# Fitting an antibody around a helical alanine

A small alanine on a helix sits at the heart of this site, with the antibody's heavy-chain loops gathered around it. It belongs to the target, an archaeal dinitrogenase iron-molybdenum cofactor biosynthesis domain-containing protein. Every structure and binding outcome here is a computed prediction, not a measurement.

Target sequence: MIKMKIAVPTRGNRGLRDRVADTFSRAPYFTLVTVENGGITDKKVIQNKASEMNQGAGPMAARTLMDNGVDVLLSGEIGPGATSILEAFRIRIGNASKDEKVRDAVEKYLAQL

Starting antibody Fv: VH: QVQLVQSGAEVKKPGASVKVSCKASGYTFTDYLYHWVRQAPGQGLEWVGWILALVDITFYAQKFRGRVTMTRDTSISTAYMELSRLRSDDTAVYYCARSRPGSDGYYFAYWGRGTLVTVSS VL: QAVLTQPPSVSGAPGQRVTISCTGSSSNIGAGNDVHWYQQLPGTAPKLLIYGNNNRPSGVPDRFSGSKSGTSASLAITGLQAEDEADYYCQSGTDNRAGTVFGGGTQLTVL

Computed backbone of the complex, before any changes:
Amino acid sequence: MIKMKIAVPTRGNRGLRDRVADTFSRAPYFTLVTVENGGITDKKVIQNKASEMNQGAGPMAARTLMDNGVDVLLSGEIGPGATSILEAFRIRIGNASKDEKVRDAVEKYLAQL
Amino acid sequence: QVQLVQSGAEVKKPGASVKVSCKASGYTFTDYLYHWVRQAPGQGLEWVGWILALVDITFYAQKFRGRVTMTRDTSISTAYMELSRLRSDDTAVYYCARSRPGSDGYYFAYWGRGTLVTVSS
Amino acid sequence: QAVLTQPPSVSGAPGQRVTISCTGSSSNIGAGNDVHWYQQLPGTAPKLLIYGNNNRPSGVPDRFSGSKSGTSASLAITGLQAEDEADYYCQSGTDNRAGTVFGGGTQLTVL
């Protein structure tokens, strides 16, 4: 089993206790969760500058994840344009329900592996 | 039938730029990534980068950042690679190839025939 | 950036089995990246031979097979034929997921 970095779009900066945001591209934050050997070993919260953009939020948000070494995005609604860009960057896409806790979304994803 | 038709051979002097084209046919152009791969005479394959045709998103190998620009024109189903500040070791055949934007990684079932770019003084 | 190492050359007689190795590291093949293989005849573009470690595209004979283990991959050719004389390249991801890299290539000579 290898090291994996999972991004979750979040409404705030509270880390694993925070909640999944309504959307991917314009979520105010991404919570980045590092998983090693099936267990959470670190987390980091970053601001999503794409949330402030009138246009191009999807491409910017996807590039932000790529620049941060993200392997998997767990999110709710993602537009088809953003989906194509995430796939071009080889970021896997998994589901997370809005308002779900970050920890729960991550642990659910890991259990499905 | 899937085809990638590349522009003809180019001869350039050091310090110039070259722009190579790759015209796609037989499928929906915007569904794919377009990669450029070069091969110097007698040498192996070297990946340069890709462009996602659907949107203006690119990714370049570190060696080429600052000198390469990839663009596309969706109205004519054509991808482009421009390499600037040419030097003699840029002499190579430049191939275009497509891949799906997906989790399977980048593999290339369809290639252009290549464009020879010769850089000499 | 990770390097994929291939032997510069291999040879075999018609009908024999040969293997071509592709050695990477924990940052590329060992990180779970798939390995793809290409055949290149002189003066032509590369042709996809194996993708996703061990899948053959339509039209590739079953005497070509691929495998991956740990940080390395291997292309096997059985029942070697004269037309198999070509250059062979492996390809895999790098430590940057949006990138890819080719091995240095292997010249196969059929004796």

Antibody residues carry H: or L: for the heavy or light chain and are numbered sequentially along each. Unprefixed residues belong to the target.

Initially, H:Leu33, H:Trp50 and H:Leu52 rest against that alanine, Ala88, while H:Tyr106 hydrogen-bonds to its backbone. Each mutant is built from and compared with the template, the best design so far.

## Mutant 1

Problem: What does L:Gly93Tyr + L:Asn96Phe + L:Arg97Val do in CDR-L3?

Solution: It is predicted to weaken binding greatly, and no reliable pose emerges. In the template, L:Arg97 forms a salt bridge with Asp71 and hydrogen-bonds to Arg90 and the Val70 backbone, while the other two positions contribute little contact. Losing that charge is a plausible cause, though the new aromatic rings may also interfere.

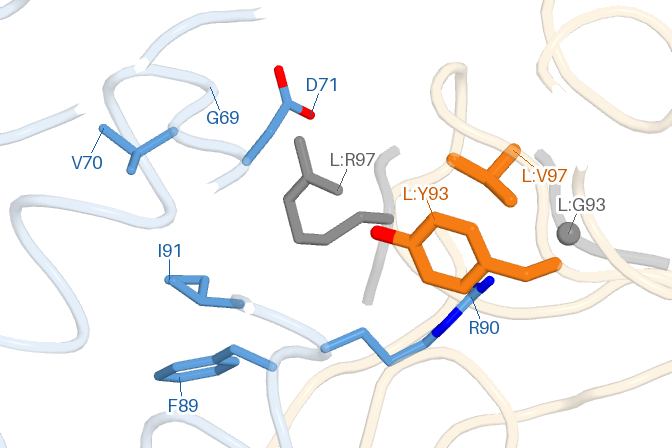
L:Arg97Val + L:Gly93Tyr is overlaid on the template's pose, with old side chains gray, new ones orange, and target residues including Val70, Asp71 and Arg90 blue. These views use one predicted model apiece and draw its polar contacts as dashes; some don't hold up in repeat predictions, and the text doesn't count them.

## Mutant 2

Problem: Does H:Val55Ile, one carbon larger, matter in CDR-H2?

Solution: Predicted binding is essentially unchanged, so the template stays. Isoleucine keeps valine's contact with Ile85 and reaches Gly81, but H:Pro101 loses its contact with Ala88. Either branched side chain seems to fit.

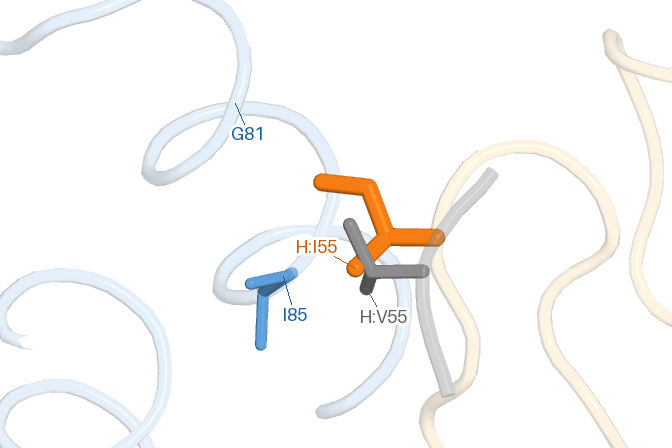
H:Val55Ile is shown beside Gly81 and Ile85.

## Mutant 3

Problem: How does L:Arg97His fare in CDR-L3?

Solution: It ranks lower and is dropped. Arginine lies against Asp71, Phe89 and Arg90, whereas the histidine mutant cannot be placed with confidence. Shorter and mostly neutral, histidine is probably a poor partner for the Asp71 carboxylate.

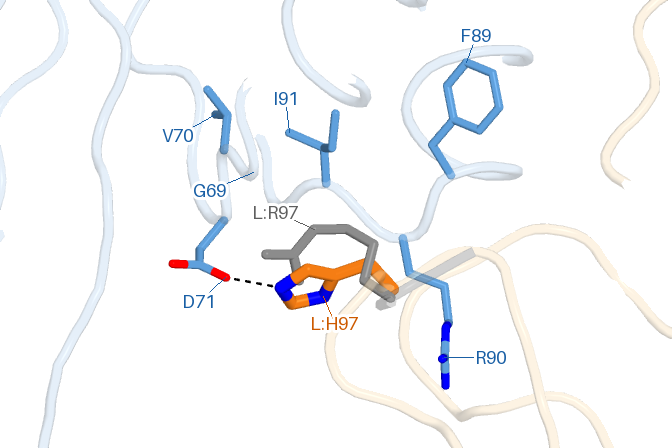
L:Arg97His is shown with Asp71, Phe89 and Arg90.

## Mutant 4

Problem: What follows from H:Asp56Ser + H:Ile57Phe + H:Gly102Asp, spanning CDR-H2 and CDR-H3?

Solution: The combination is expected to hurt, and its pose is uncertain. In the template, H:Ile57 covers Pro59, Ile85 and Phe89, H:Gly102 grazes Glu87 and Arg90, and H:Asp56 has no lasting contact. An aspartate near Glu87 might be repelled, but the three substitutions cannot be judged separately.

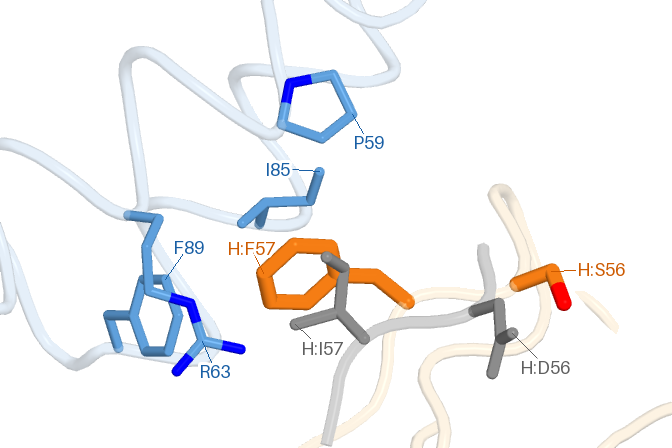
H:Ile57Phe + H:Asp56Ser is shown with Pro59, Arg63, Ile85 and Phe89.

## Mutant 5

Problem: What happens when H:Ile57Val shortens this CDR-H2 side chain?

Solution: The mutant ranks about level, and isoleucine stays. Valine still touches Ile85 but no longer reaches Pro59 or Phe89, suggesting that isoleucine gains little from those outer contacts.

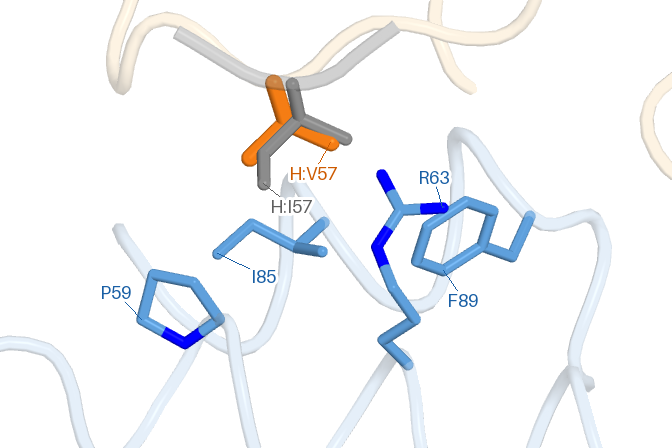
H:Ile57Val is shown with Pro59, Ile85 and Phe89.

## Mutant 6

Problem: How does H:Pro101Lys in CDR-H3 affect the design?

Solution: Predicted binding is improved, and this mutant becomes the template. Proline simply rests against Glu87 and Ala88. Lysine forms a salt bridge with Glu87 and a hydrogen bond to Ser84, one helical turn away. Its long, positively charged side chain apparently suits this polar patch, outweighing a lost contact between L:Arg97 and Phe89.

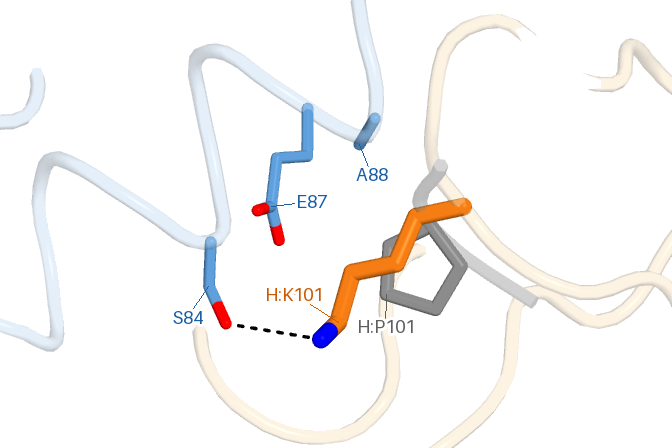
H:Pro101Lys is shown with Ser84, Glu87 and Ala88.

## Mutant 7

Problem: Where does H:Leu54Asp + H:Ser103Pro + L:Arg97Lys rank?

Solution: It ranks higher, and all three substitutions carry forward. In CDR-H2, H:Asp54 hydrogen-bonds to Ser84, which leucine only brushes. In CDR-H3, H:Pro103 settles against Arg92, where serine makes marginal contact. L:Lys97 preserves the Asp71 salt bridge and adds a hydrogen bond to the Arg90 backbone. Any of these could contribute.

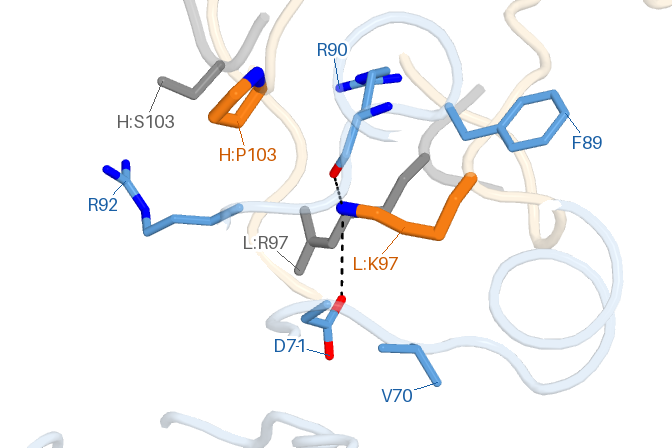
L:Arg97Lys + H:Ser103Pro is shown with Asp71, Arg90 and Arg92.

## Mutant 8

Problem: What is the effect of L:Lys97Val alone in CDR-L3?

Solution: Predicted binding is sharply reduced, with no dependable pose, so lysine stays. Valine's short hydrocarbon side chain can reproduce neither the Asp71 salt bridge nor the hydrogen bond to the Arg90 backbone. This suggests that valine could also account for much of the loss in mutant 1.

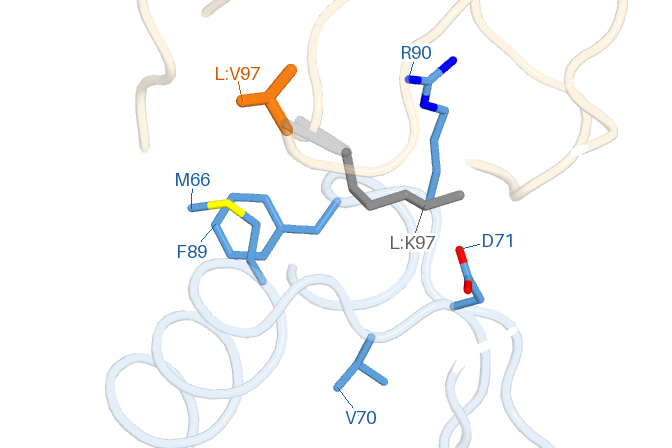
L:Lys97Val is shown with Asp71, Phe89 and Arg90.

## Mutant 9

Problem: How do CDR-H2 and CDR-H3 respond to H:Leu52Trp + H:Asp54Thr + H:Phe59Leu + H:Gly102Asp?

Solution: The mutant ranks far lower and has no convincing placement. All four template residues engage the target: H:Leu52 lies against Ser84, Ile85 and Ala88, H:Asp54 bonds to Ser84, H:Phe59 meets Met66, and H:Gly102 shares a backbone-to-backbone hydrogen bond with Glu87. Tryptophan may crowd the helix, or aspartate may repel Glu87, but neither explanation is tested alone.

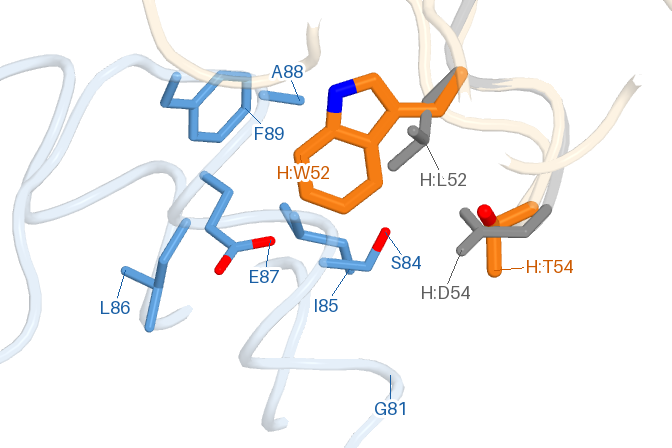
H:Leu52Trp + H:Asp54Thr is overlaid on the template's pose beside Ser84, Ile85 and Ala88.

## Mutant 10

Problem: What does H:Lys101Pro + H:Pro103Leu + L:Asn96Ser do across both CDR3 loops?

Solution: It is predicted to weaken binding and is set aside. H:Leu103 touches Arg90 and Ile91 as well as Arg92, and L:Ser96 skims Met66 just as asparagine does. However, H:Pro101 gives up the Glu87 salt bridge and the Ser84 hydrogen bond. Given mutant 6, that reversal is the likeliest cause.

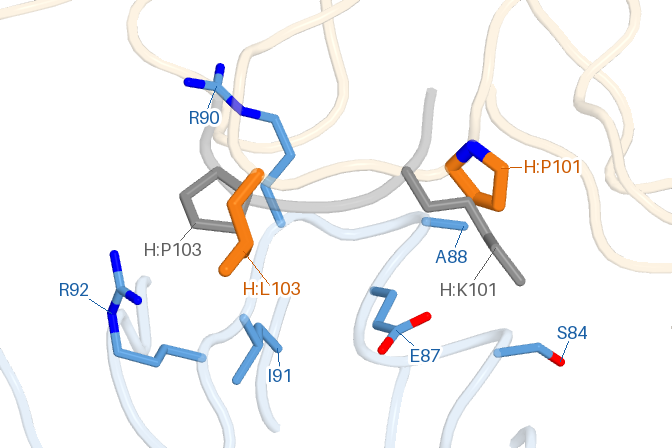
H:Lys101Pro + H:Pro103Leu is shown with Ser84, Glu87, Arg90 and Arg92.

## Mutant 11

Problem: In the same loops, how does H:Lys101Pro + L:Lys97Arg + L:Gly99Asp compare?

Solution: It is expected to hurt considerably, so the template stands. Proline again forfeits lysine's polar bonds. L:Arg97 keeps the Asp71 salt bridge but loses the bond to the Arg90 backbone and brings its positive charge near that arginine. L:Asp99, like glycine, hardly meets Arg90. Elsewhere, H:Ile57 leaves Pro59 and H:Thr58 loses its backbone bond to Arg63, so several losses may add up.

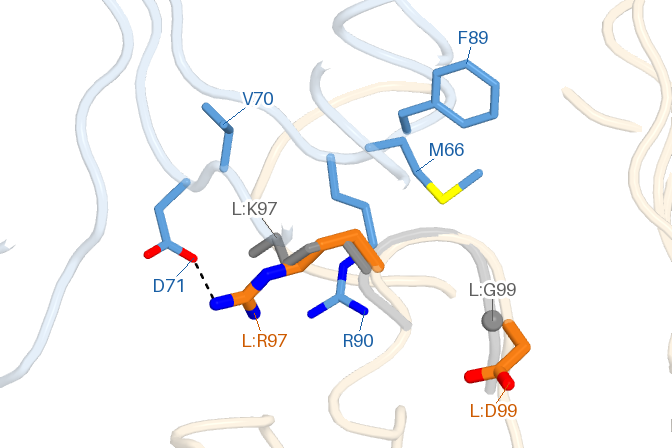
L:Lys97Arg + L:Gly99Asp is shown with Asp71 and Arg90.

## Mutant 12

Problem: What comes of H:Leu33Met + H:Lys101Thr + H:Gly102Gln + L:Ala98Tyr, across CDR-H1, CDR-H3 and CDR-L3?

Solution: Predicted binding is greatly reduced, leaving the pose unresolved. In the template, H:Leu33 touches Ala88, H:Lys101 and H:Gly102 bond to Glu87, and L:Ala98 nestles against Met66 and Phe89. Threonine cannot form lysine's salt bridge, and tyrosine may be too large for alanine's space, though individual effects remain unknown.

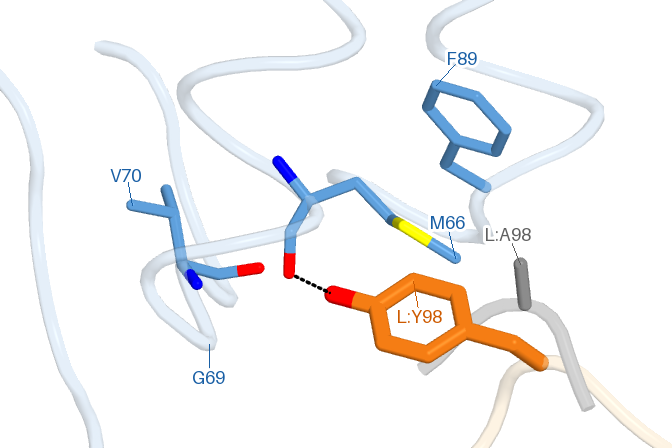
L:Ala98Tyr is shown with Met66, Gly69, Val70 and Phe89.

## Mutant 13

Problem: How does an aromatic substitution, L:Lys97Tyr, fare in CDR-L3?

Solution: It ranks far below the template, without a trustworthy pose. Tyrosine offers length and a hydrogen-bond donor, but cannot replace lysine's salt bridge to Asp71. Together with histidine and valine, it points to positive charge as the requirement here.

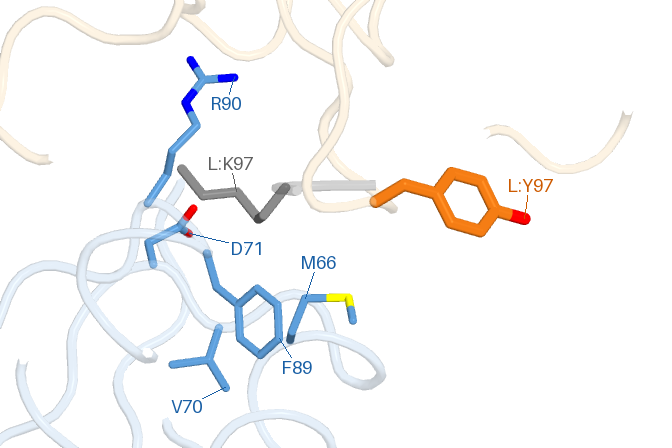
L:Lys97Tyr is overlaid on the template's pose near Asp71, Phe89 and Arg90.

## Mutant 14

Problem: What is the effect of H:Ile57Phe + H:Asp104Gly + H:Gly105Gln + L:Gly99Asp, across CDR-H2, CDR-H3 and CDR-L3?

Solution: It is predicted to strengthen binding and becomes the template. H:Phe57 adds Phe89 to isoleucine's current contacts with Pro59 and Ile85, plausibly filling this hydrophobic patch better. The L:Asp99 backbone hydrogen-bonds to Arg90, which glycine only grazes. Neither CDR-H3 position makes persistent contact before or after.

H:Pro103 also gains contact with Arg90, while L:Lys97 loses its hold on that residue and H:Thr58 its bond to Arg63. H:Ile57Phe and L:Gly99Asp each appear in an earlier, lower-ranking mutant, so the accompanying substitutions seem to matter.

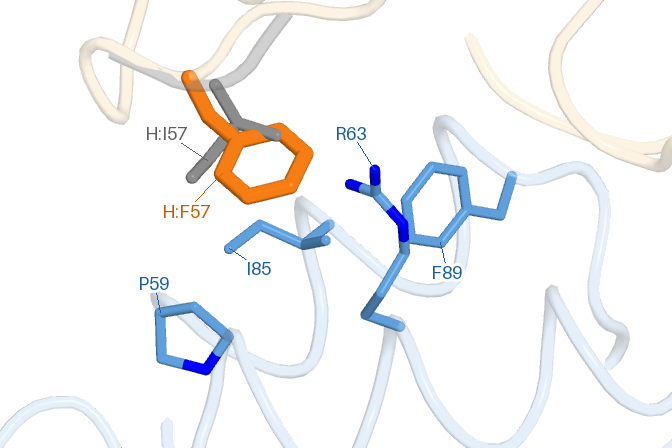
H:Ile57Phe is shown with Pro59, Arg63, Ile85 and Phe89.

## Mutant 15

Problem: What follows from H:Tyr107Ile + L:Asp34Tyr + L:Asn96Ser, in CDR-H3, CDR-L1 and CDR-L3?

Solution: The set is expected to help and is kept. The first two positions have no regular target contact in either form, and L:Ser96, like asparagine, only brushes Met66 and Arg90. Elsewhere, the H:Gln105 backbone gains a hydrogen bond to Arg90, while H:Lys101 loses contact with Ala88 and H:Pro103 with Arg90. Direct contacts do not explain the gain, which may reflect altered loop shape.

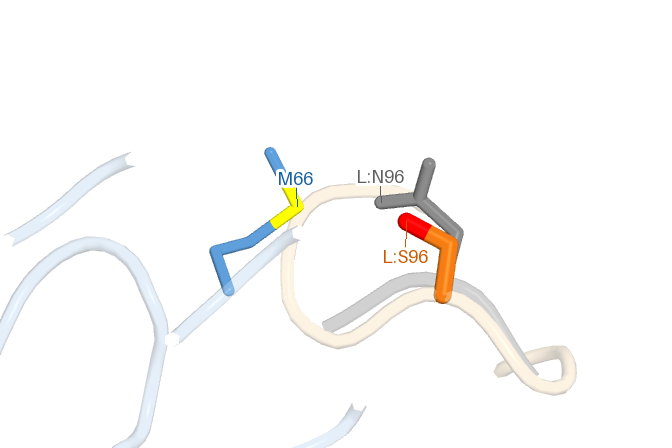
L:Asn96Ser is shown beside Met66.

## What this target wants

Mutant 15 is the best design overall, accumulating the substitutions of mutants 6, 7, 14 and 15. It ranks far above the start, and its interface is predicted with confidence.

Final sequence: VH: QVQLVQSGAEVKKPGASVKVSCKASGYTFTDYLYHWVRQAPGQGLEWVGWILADVDFTFYAQKFRGRVTMTRDTSISTAYMELSRLRSDDTAVYYCARSRKGPGQYIFAYWGRGTLVTVSS VL: QAVLTQPPSVSGAPGQRVTISCTGSSSNIGAGNYVHWYQQLPGTAPKLLIYGNNNRPSGVPDRFSGSKSGTSASLAITGLQAEDEADYYCQSGTDSKADTVFGGGTQLTVL

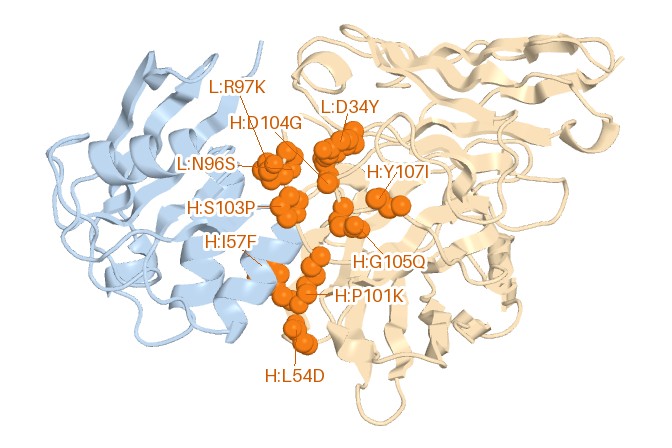
The whole final complex shows the target in pale blue and the binder in pale orange, with side chains that differ from the start as orange spheres.

The predictions favor a hydrophobic core flanked by positive charges. H:Leu33, H:Trp50 and H:Leu52 surround Ala88, with H:Tyr106 bonding to its backbone. Valine or isoleucine at H:55 and a hydrophobic residue at H:57, phenylalanine in the best design, cover Ile85. H:Phe59 and the small L:Ala98 meet Met66.

The clearest evidence concerns the charges: the models prefer lysine at H:101, facing Glu87 and Ser84, and lysine or arginine at L:97, facing Asp71. Support for H:Asp54 beside Ser84, H:Pro103 against Arg92 and the added backbone hydrogen bonds to Arg90 comes only from combined substitutions.

The predictions argue against uncharged residues at L:97 and against restoring proline at H:101. More tentatively, they favor keeping glycine at H:102 and avoiding bulky aromatics at H:52 and L:98, since those positions are changed only in combinations that rank lower.